# Interface mutations in a nanobody designed against a HicB-like antitoxin

Target, a bacterial HicB-like antitoxin domain-containing protein (possibly a single domain of it): MKIRAIIHSAEEGGYWAEVPALPGCVTEGDSIDETIDNLKDAVEGWLEVANQSRQPDAESEVVEIAV

Starting nanobody (VHH), numbered sequentially rather than by an antibody scheme: EVQLVESGGGVVQPGGSLRLSCAASGFTSRFNFMHWVRQAPGKGPEWVSSINSFGDYILYADSVKGRFTISRDNSKNTLYLQMNSLRPEDTALYYCARTKHLIAPELLLGGGFDYSSQGTLVTVSS

Predicted complex (target, then binder):
């Protein structure tokens, strides 16, 4: 599965990146490659927090799917 | 050893101003997202503002936009919050926090911050 990211150059050197599909998912790095690696970690953290933030009601079933 | 120590809290009248500081030490990376969070009496924590390591990506909660300004001085490892046009509803314990990434700060209030300070009280009353 692929996700779209936007990489920005910082004025004082370095990069920061965001994921439009995941609001508030942002990271930084010294190179584009490092920034992409950091962004993968940030996406995993974002999804982990999001998965734990909602409580199902008593009538609902929770299932996990691999994507 | 990472430490975050904030200062600058106090009692002010409505319409007044305060500047909070958060001195940071012990970080091993230059990449530190910094945040201000507040907790009003009897309520849960509320995210206020965030700034990236470079100072060029900044977010504010809607409730403080136009009144509060976050900034940082990386030469002093210090984070600031300039609070203007203060209102009674701004009364809260204010603390600073750090994360490696910005991950939806409102979702992280339940324990996602790597490090947090103890807080400084801001009281806005006549």
């Amino acid at each position: 599965m692929k996700i779209r990211a936007i990489i920005h150059s910082a004025e004082e050197g370095g990069y920061w990146a965001e994921v439009p599909a995941l609001p508030g998912c942002v990271t930084e790095g010294d190179s584009i490659d490092e920034t992409i690696d950091n962004l993968k970690d940030a996406v995993e953290g974002w999804l982990e927090v999001a998965n734990q933030s909602r409580q199902p009601d008593a009538e609902s079933e929770v299932v996990e799917i691999a994507v | 050893e990472v430490q975050l120590v904030e200062s600058g809290g106090g009692v002010v009248q409505p319409g007044g101003s305060l500047r909070l500081s958060c001195a940071a030490s012990g970080f091993t990376s230059r990449f530190n997202f910094m945040h201000w969070v507040r907790q009003a009496p009897g309520k849960g924590p509320e995210w206020v503002s965030s700034i990236n390591s470079f100072g060029d990506y900044i977010l504010y909660a809607d409730s403080v936009k136009g009144r509060f300004t976050i900034s940082r001085d990386n030469s002093k490892n210090t984070l600031y919050l300039q609070m203007n046009s203060l209102r009674p509803e701004d009364t809260a314990l204010y603390y600073c926090a750090r994360t490696k990434h910005l991950i939806a700060p409102e979702l992280l209030l339940g324990g996602g911050f790597d490090y947090s300070s103890q807080g400084t009280l801001v009281t806005v009353s006549s």

The site combined a strand surface, including target Trp16, Val26, Thr27 and Glu28, with a helical face running from Asn38 to Val49. Nanobody residues between 30 and 57 gathered around target Glu28. Nanobody residues 100–107 paired with the backbone of target Gly24 and Val26 and reached across the helix.

All structures and effects on binding came from computation, and none was measured. Each variant was compared with the parent sequence, the best design at that point, and mutations were carried forward only where stated.

## The rim and the strand edge

The first variant combined p.Arg30Asn and p.Leu108Trp. Arg30 had formed a salt bridge with target Asp30, while Leu108 had grazed target Val49. Predicted affinity was essentially unchanged, and the parent sequence was kept. Asn30 had no stable contact, whereas Trp108 rested on Val49, so a loss and a gain may have cancelled.

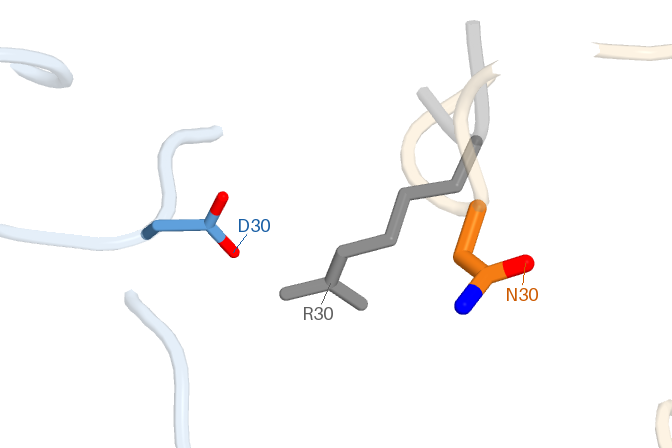
The p.Arg30Asn mutation beside target Asp30, with the old side chain gray, the new one orange and target residues blue. Here and below, any dashes link polar atoms that lie close in one sampled model; some don't hold up in repeat predictions, and the text doesn't count them.

Next, p.Asp56Asn and p.Leu108Asp replaced residues that had only brushed the target, Asp56 at Ala10, Glu11 and Trp16, and Leu108 at Val49. Predicted affinity increased, and both mutations were carried forward. Asn56 packed against target Trp16, Asp108 against Val49, and nanobody Ile103 against Ala42. Removing a negative charge near target Glu11 may have helped, although neither mutation was tested alone.

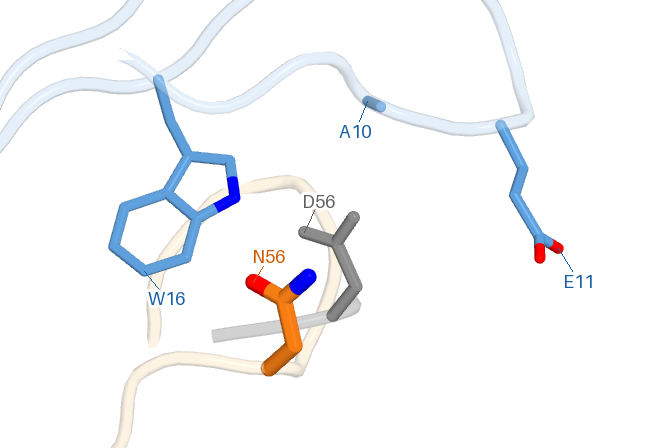
The p.Asp56Asn mutation with target Ala10, Glu11 and Trp16.

Before p.Leu102Ile and p.Asp108Ile, Leu102 had covered target Gly24 and Val26, and Asp108 had touched Val49. The variant was a poorer predicted binder. Ile102 kept the backbone hydrogen bond to Val26 but stopped packing against it, and Ile108 made no steady contact. Either loss could have contributed.

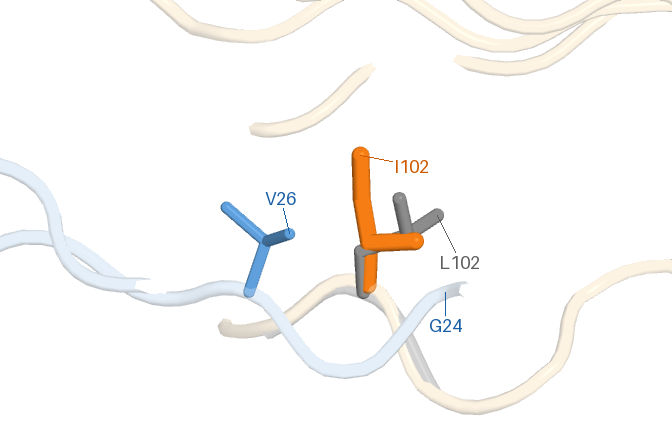
The p.Leu102Ile mutation with target Gly24 and Val26.

Another variant joined p.Asn32Asp, p.Ala104Tyr and p.Asp108Ile. Asn32 had skimmed target Glu28, Ala104 had bonded to the Gly24 backbone and touched Trp46, and Asp108 had met Val49. Predicted affinity decreased. Positions 32 and 104 kept their contacts, but Ile108 again disengaged and nanobody Ile103 left target Ala42, suggesting a looser fit on the helix.

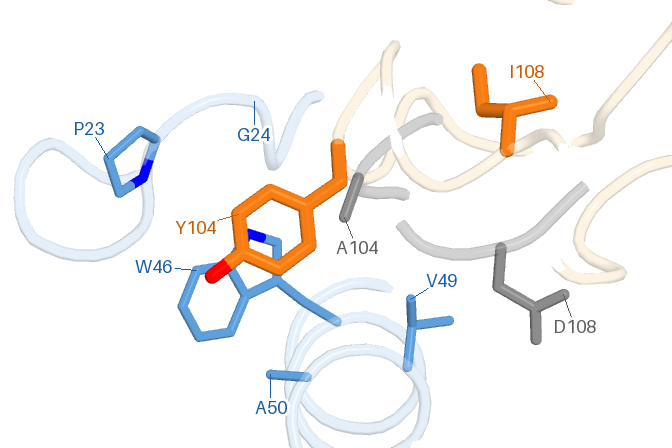
The p.Ala104Tyr and p.Asp108Ile mutations near target Gly24, Trp46 and Val49.

## The strand face and the polar centre

The mutations p.Phe33His and p.Ser53Asp altered a ring lying over target Val26, Thr27 and Glu28, and a serine hydrogen-bonded to Glu28. The result was a poorer predicted binder. His33 bonded to Glu28 but left Thr27, and Asp53 kept only the backbone bond. A carboxylate beside Glu28 was plausibly unfavorable, and a new salt bridge from nanobody Arg30 to target Glu34 did not compensate.

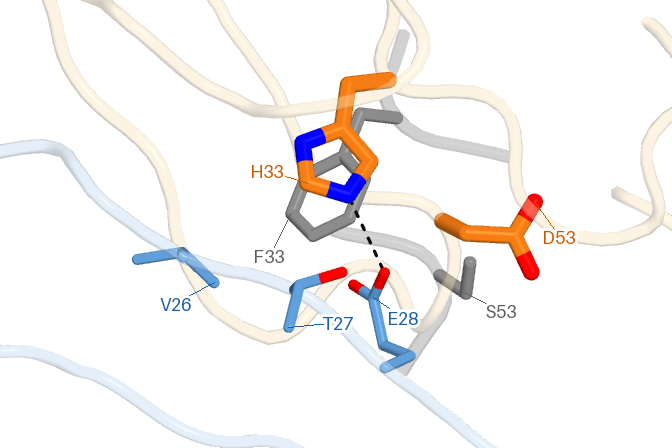
The p.Phe33His and p.Ser53Asp mutations with target Val26, Thr27 and Glu28.

The same serine was changed by p.Ser53Tyr, alongside p.His101Asn. His101 had hydrogen-bonded to target Thr27 and Asp41 while also touching Asn38 and Ala42. Predicted affinity fell. Tyr53 lost the side-chain bond to target Glu28, and Asn101 retained only Thr27 and Ala42, probably weakening the polar link between strand and helix.

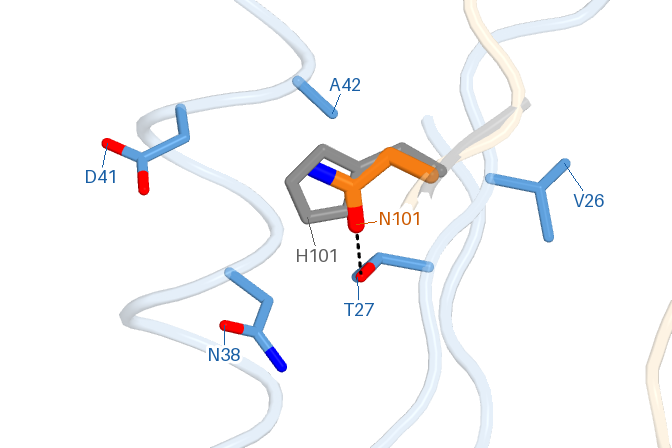
The p.His101Asn mutation among target Thr27, Asn38, Asp41 and Ala42.

Next came p.Tyr57Leu, p.Pro105Gly and p.Asp108Ile. Tyr57 had rested on target Trp16 and Val26, Pro105 had grazed Gly24, and Asp108 had touched Val49. Predicted affinity decreased sharply. The complex could not be modelled reliably, so contacts offered no explanation, although lost aromatic packing and a more flexible loop were possible causes.

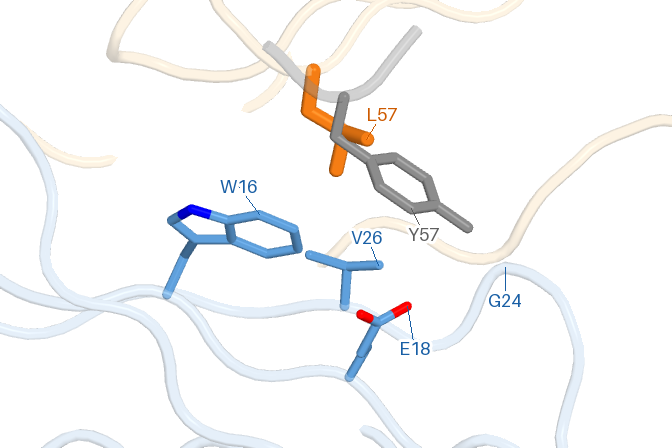
The p.Tyr57Leu mutation with target Trp16, Glu18, Gly24 and Val26.

With p.Asn52Thr and p.Leu107Val, a hydrogen-bond partner of target Glu28 and a packing partner of target Val49 were respectively replaced. This was a poorer predicted binder. Val107 reached target Val49 and Ala50, but Thr52 scarcely met Glu28, and nanobody Phe54 came away from target Ala10, Trp16 and Glu28. Asn52 may therefore have helped position that ring.

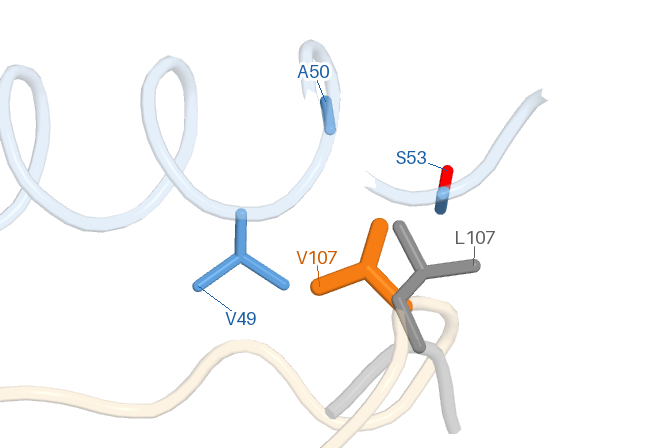
The p.Leu107Val mutation with the target's Val49, Ala50 and Ser53.

## The helical face and the acidic patch

The mutations p.Asn32Asp, p.Glu106Leu and p.Gly111Leu were introduced together. Asn32 had lightly touched target Glu28, and the other two residues had lacked stable contacts. Predicted affinity increased, making this the parent sequence. Leu106 settled on target Val49 and nanobody Pro105 on Trp46 and Val49, while Asp32 and Leu111 gained nothing. In exchange, nanobody Ile103 lost its backbone bond to target Gly24, and nanobody Ala104 and Leu107 lost their helix packing. A nonpolar residue at 106 probably suited this hydrophobic surface, though its effect was not isolated.

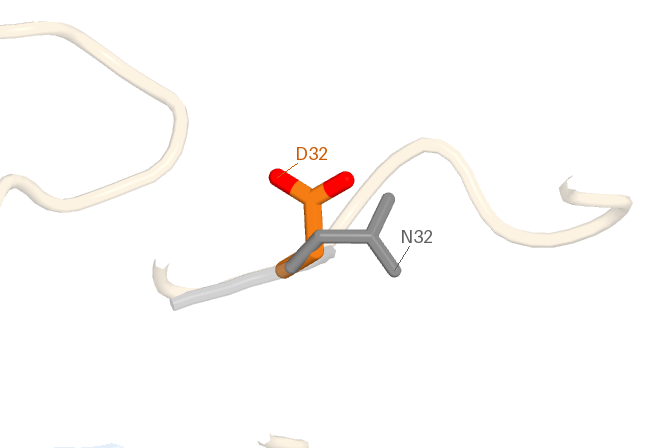
The p.Asn32Asp mutation, with no target residue near enough to draw.

A further variant carried p.Phe31Arg, p.Asn52Lys and p.Phe54Met. Phe31 had covered target Glu28, Gly29 and Asp30, Asn52 had bonded to Glu28, and Phe54 had contacted Ala10, Glu12, Trp16 and Glu28. It was a much poorer predicted binder. Arg31 formed a salt bridge with target Asp30, as did Lys52 with Glu12 and Glu28, but Met54 touched only Glu12. Nanobody Arg30 also lost its salt bridge, and Ser53 its backbone bond. Charge pairing apparently could not replace the original fit.

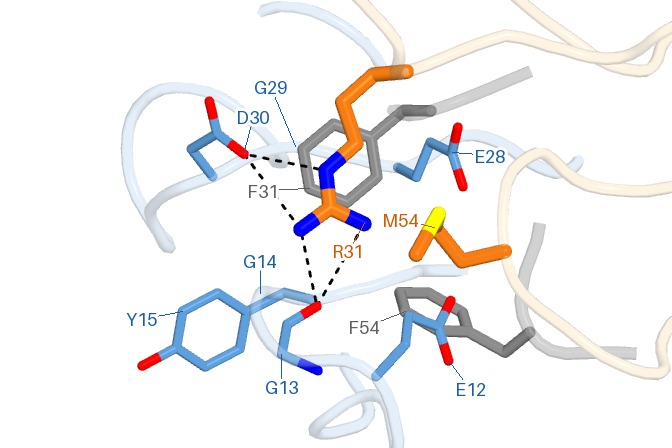
The p.Phe31Arg and p.Phe54Met mutations near target Glu12, Gly13, Glu28 and Asp30.

The pair p.Ala104Gly and p.Leu106Glu changed residues that had packed against target Gly24 and Val49, respectively. A large decrease in predicted affinity followed. Gly104 kept only its backbone bond, and both Glu106 and nanobody Pro105 left Val49, although nanobody Leu111 reached it. Glutamate was probably ill suited to that nonpolar patch.

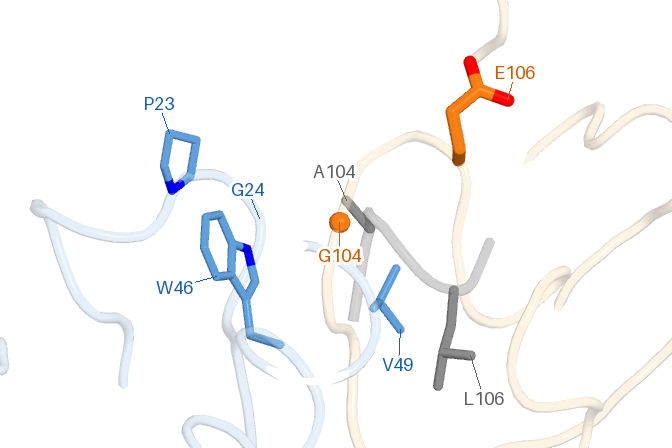
The p.Ala104Gly and p.Leu106Glu mutations with target Pro23, Gly24, Trp46 and Val49.

The mutations p.Phe31Leu, p.Asn52Gln and p.Ser53Gly all affected partners of target Glu28, the first by packing and the others by hydrogen bonding. Predicted affinity decreased. Gln52 still bonded to Glu28, but Leu31 and Gly53 largely disengaged, and nanobody Phe54 lost most of its packing. Preserving the bond from position 52 seemed insufficient to hold this cluster together.

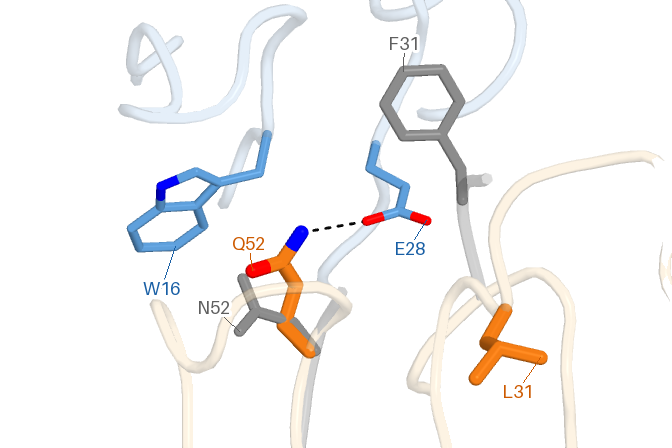
The p.Phe31Leu and p.Asn52Gln mutations near target Trp16 and Glu28, with the old binder overlaid on the new pose.

## The junction of strand and helix

The mutations p.Leu102Lys and p.Leu106Ile replaced one leucine lying on target Gly24 and backbone-bonded to Val26, and another resting on Val49. Predicted affinity dropped steeply. Lys102 lost the backbone bond, Ile106 had no stable contact, and nanobody His101 separated from target Thr27 and Asn38. A charge at 102 may have disrupted the strand pairing.

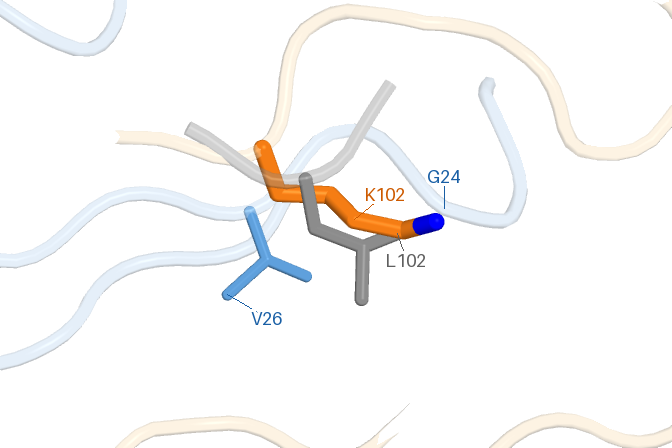
The p.Leu102Lys mutation with target Gly24 and Val26.

The reversion p.Asn56Asp was combined with p.Ala104Ser and p.Leu106Glu, at positions that had packed against target Trp16, Gly24 and Val49, respectively. The variant was a far poorer predicted binder. All three packing contacts faded, although Ser104 kept the backbone bond. Nanobody Pro105 again left Val49, consistent with a cost for glutamate at 106.

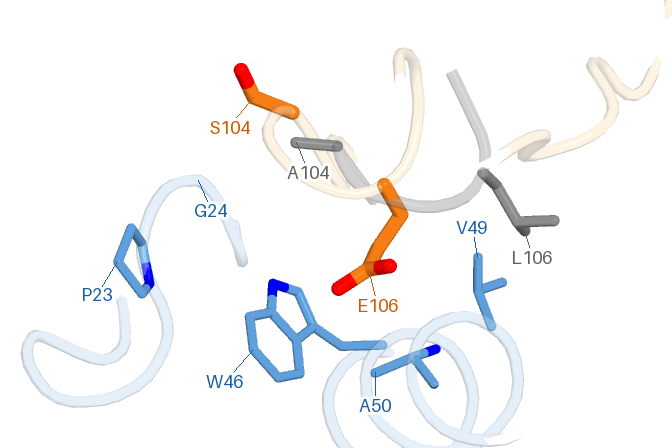
The p.Ala104Ser and p.Leu106Glu mutations near target Gly24, Trp46 and Val49.

Another reversion, p.Asp32Asn, accompanied p.Leu102Ile and p.Ala104Thr. Asp32 had grazed target Glu28, while Leu102 and Ala104 had touched Gly24 and bonded to the backbones of Val26 and Gly24, respectively. This was a better predicted binder and became the parent sequence. Both backbone bonds survived, Ile102 added packing on Val26, and Thr104 hydrogen-bonded to the backbone of target Pro23. The added contacts plausibly secured the strand edge. Because Ile102 had also appeared in a poorer predicted binder, any benefit from it remained uncertain.

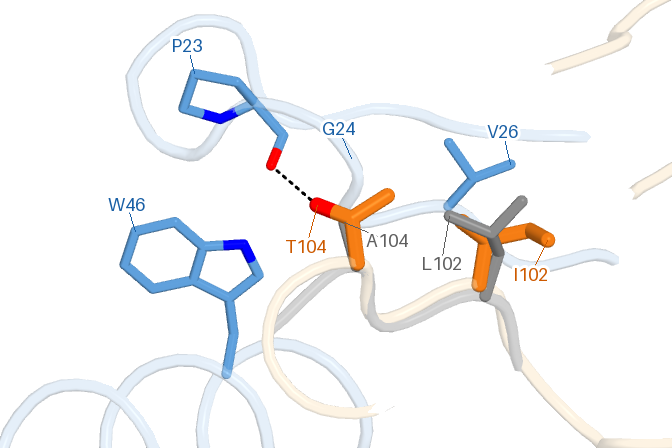
The p.Leu102Ile and p.Ala104Thr mutations with target Pro23, Gly24, Val26 and Trp46.

The next set comprised p.Arg30Gly, p.Phe31Trp and p.His101Tyr. Arg30 had engaged target Gly13 and Asp30, Phe31 had covered Glu28 through Asp30, and His101 had bridged Thr27 and Asp41. Predicted affinity decreased greatly. Gly30 made no lasting contact, Trp31 missed Asp30, and Tyr101 bonded to Asp41 but not Thr27. Larger rings apparently did not make up for the lost polar contacts.

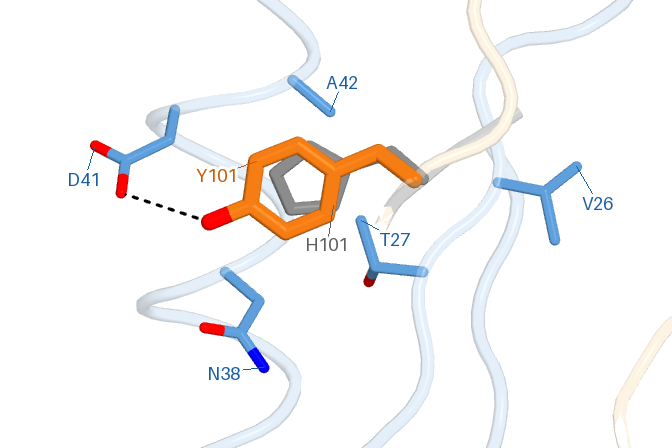
The p.His101Tyr mutation among target Thr27, Asn38, Asp41 and Ala42.

Before p.Asn52Ile, p.Thr104Glu and p.Leu106Phe, Asn52 had bonded to target Glu28 and Thr104 to Pro23 and Gly24, while Leu106 had touched Val49. A much poorer predicted binder resulted. Ile52 packed against target Trp16 and Glu28, perhaps displacing nanobody Phe54, which lost both. Glu104 gave up the hydrogen bonds, and Phe106 found no stable partner.

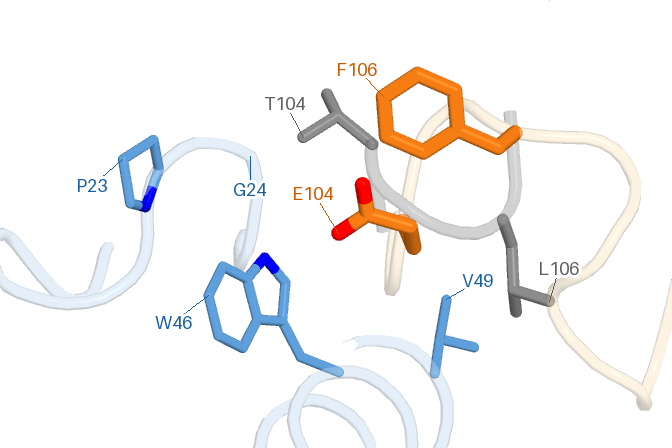
The p.Thr104Glu and p.Leu106Phe mutations with target Pro23, Gly24, Trp46 and Val49.

The mutations p.Phe31Val, p.Phe33His and p.Ile103Val changed residues that had respectively covered target Glu28 through Asp30, Val26 through Glu28, and Ala42, Gly45 and Trp46. Predicted affinity fell substantially. Val31 retained only Glu28, His33 lost Val26, and Val103 lost Gly45. Nanobody Ile102 also lost its packing. The smaller side chains probably left the surface underfilled.

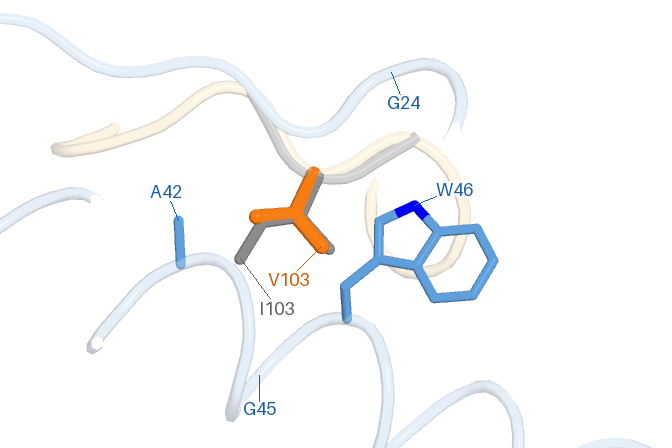
The p.Ile103Val mutation with target Gly24, Ala42, Gly45 and Trp46.

## The whole interface

The best design carried p.Asp56Asn, p.Leu102Ile, p.Ala104Thr, p.Glu106Leu, p.Leu108Asp and p.Gly111Leu. It was a far better predicted binder than the starting nanobody, and its interface was modelled with moderate confidence.

Final sequence: EVQLVESGGGVVQPGGSLRLSCAASGFTSRFNFMHWVRQAPGKGPEWVSSINSFGNYILYADSVKGRFTISRDNSKNTLYLQMNSLRPEDTALYYCARTKHIITPLLDLGLGFDYSSQGTLVTVSS

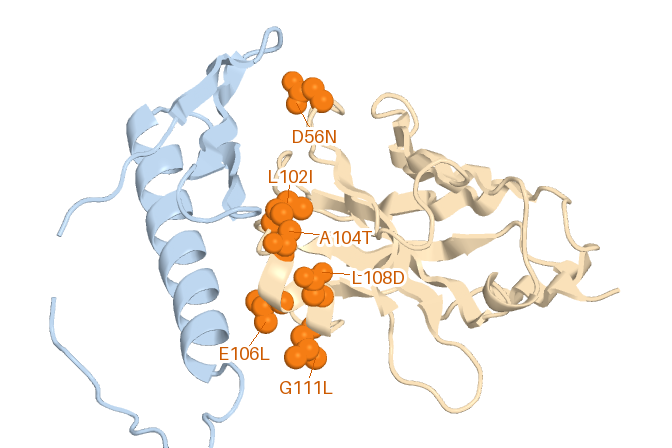
The final complex, with the target pale blue, the binder pale orange and side chains that differ from the start as orange spheres.

Because mutations always came in groups, preferences at single positions remained inferences. On the strand face, the predictions favored aromatic residues at nanobody positions 31, 33, 54 and 57, the short hydrogen-bond donors Asn52 and Ser53 for target Glu28, and Arg30 opposite target Asp30.

Toward the helix, they favored nanobody His101 bridging target Thr27 and Asp41, leucine or isoleucine at 102, and threonine at 104, with backbone pairing to target Val26 and Gly24 intact. The nonpolar nanobody residues Ile103, Pro105 and Leu106 covered the patch around target Trp46 and Val49.

The predictions disfavored variants that put charge at 102, 104 or 106, shrank the aromatic residues, or replaced Asn52, Ser53 or His101. Even beside the target's acidic residues, they favored close packing and well-placed hydrogen bonds over salt bridges gained at their expense.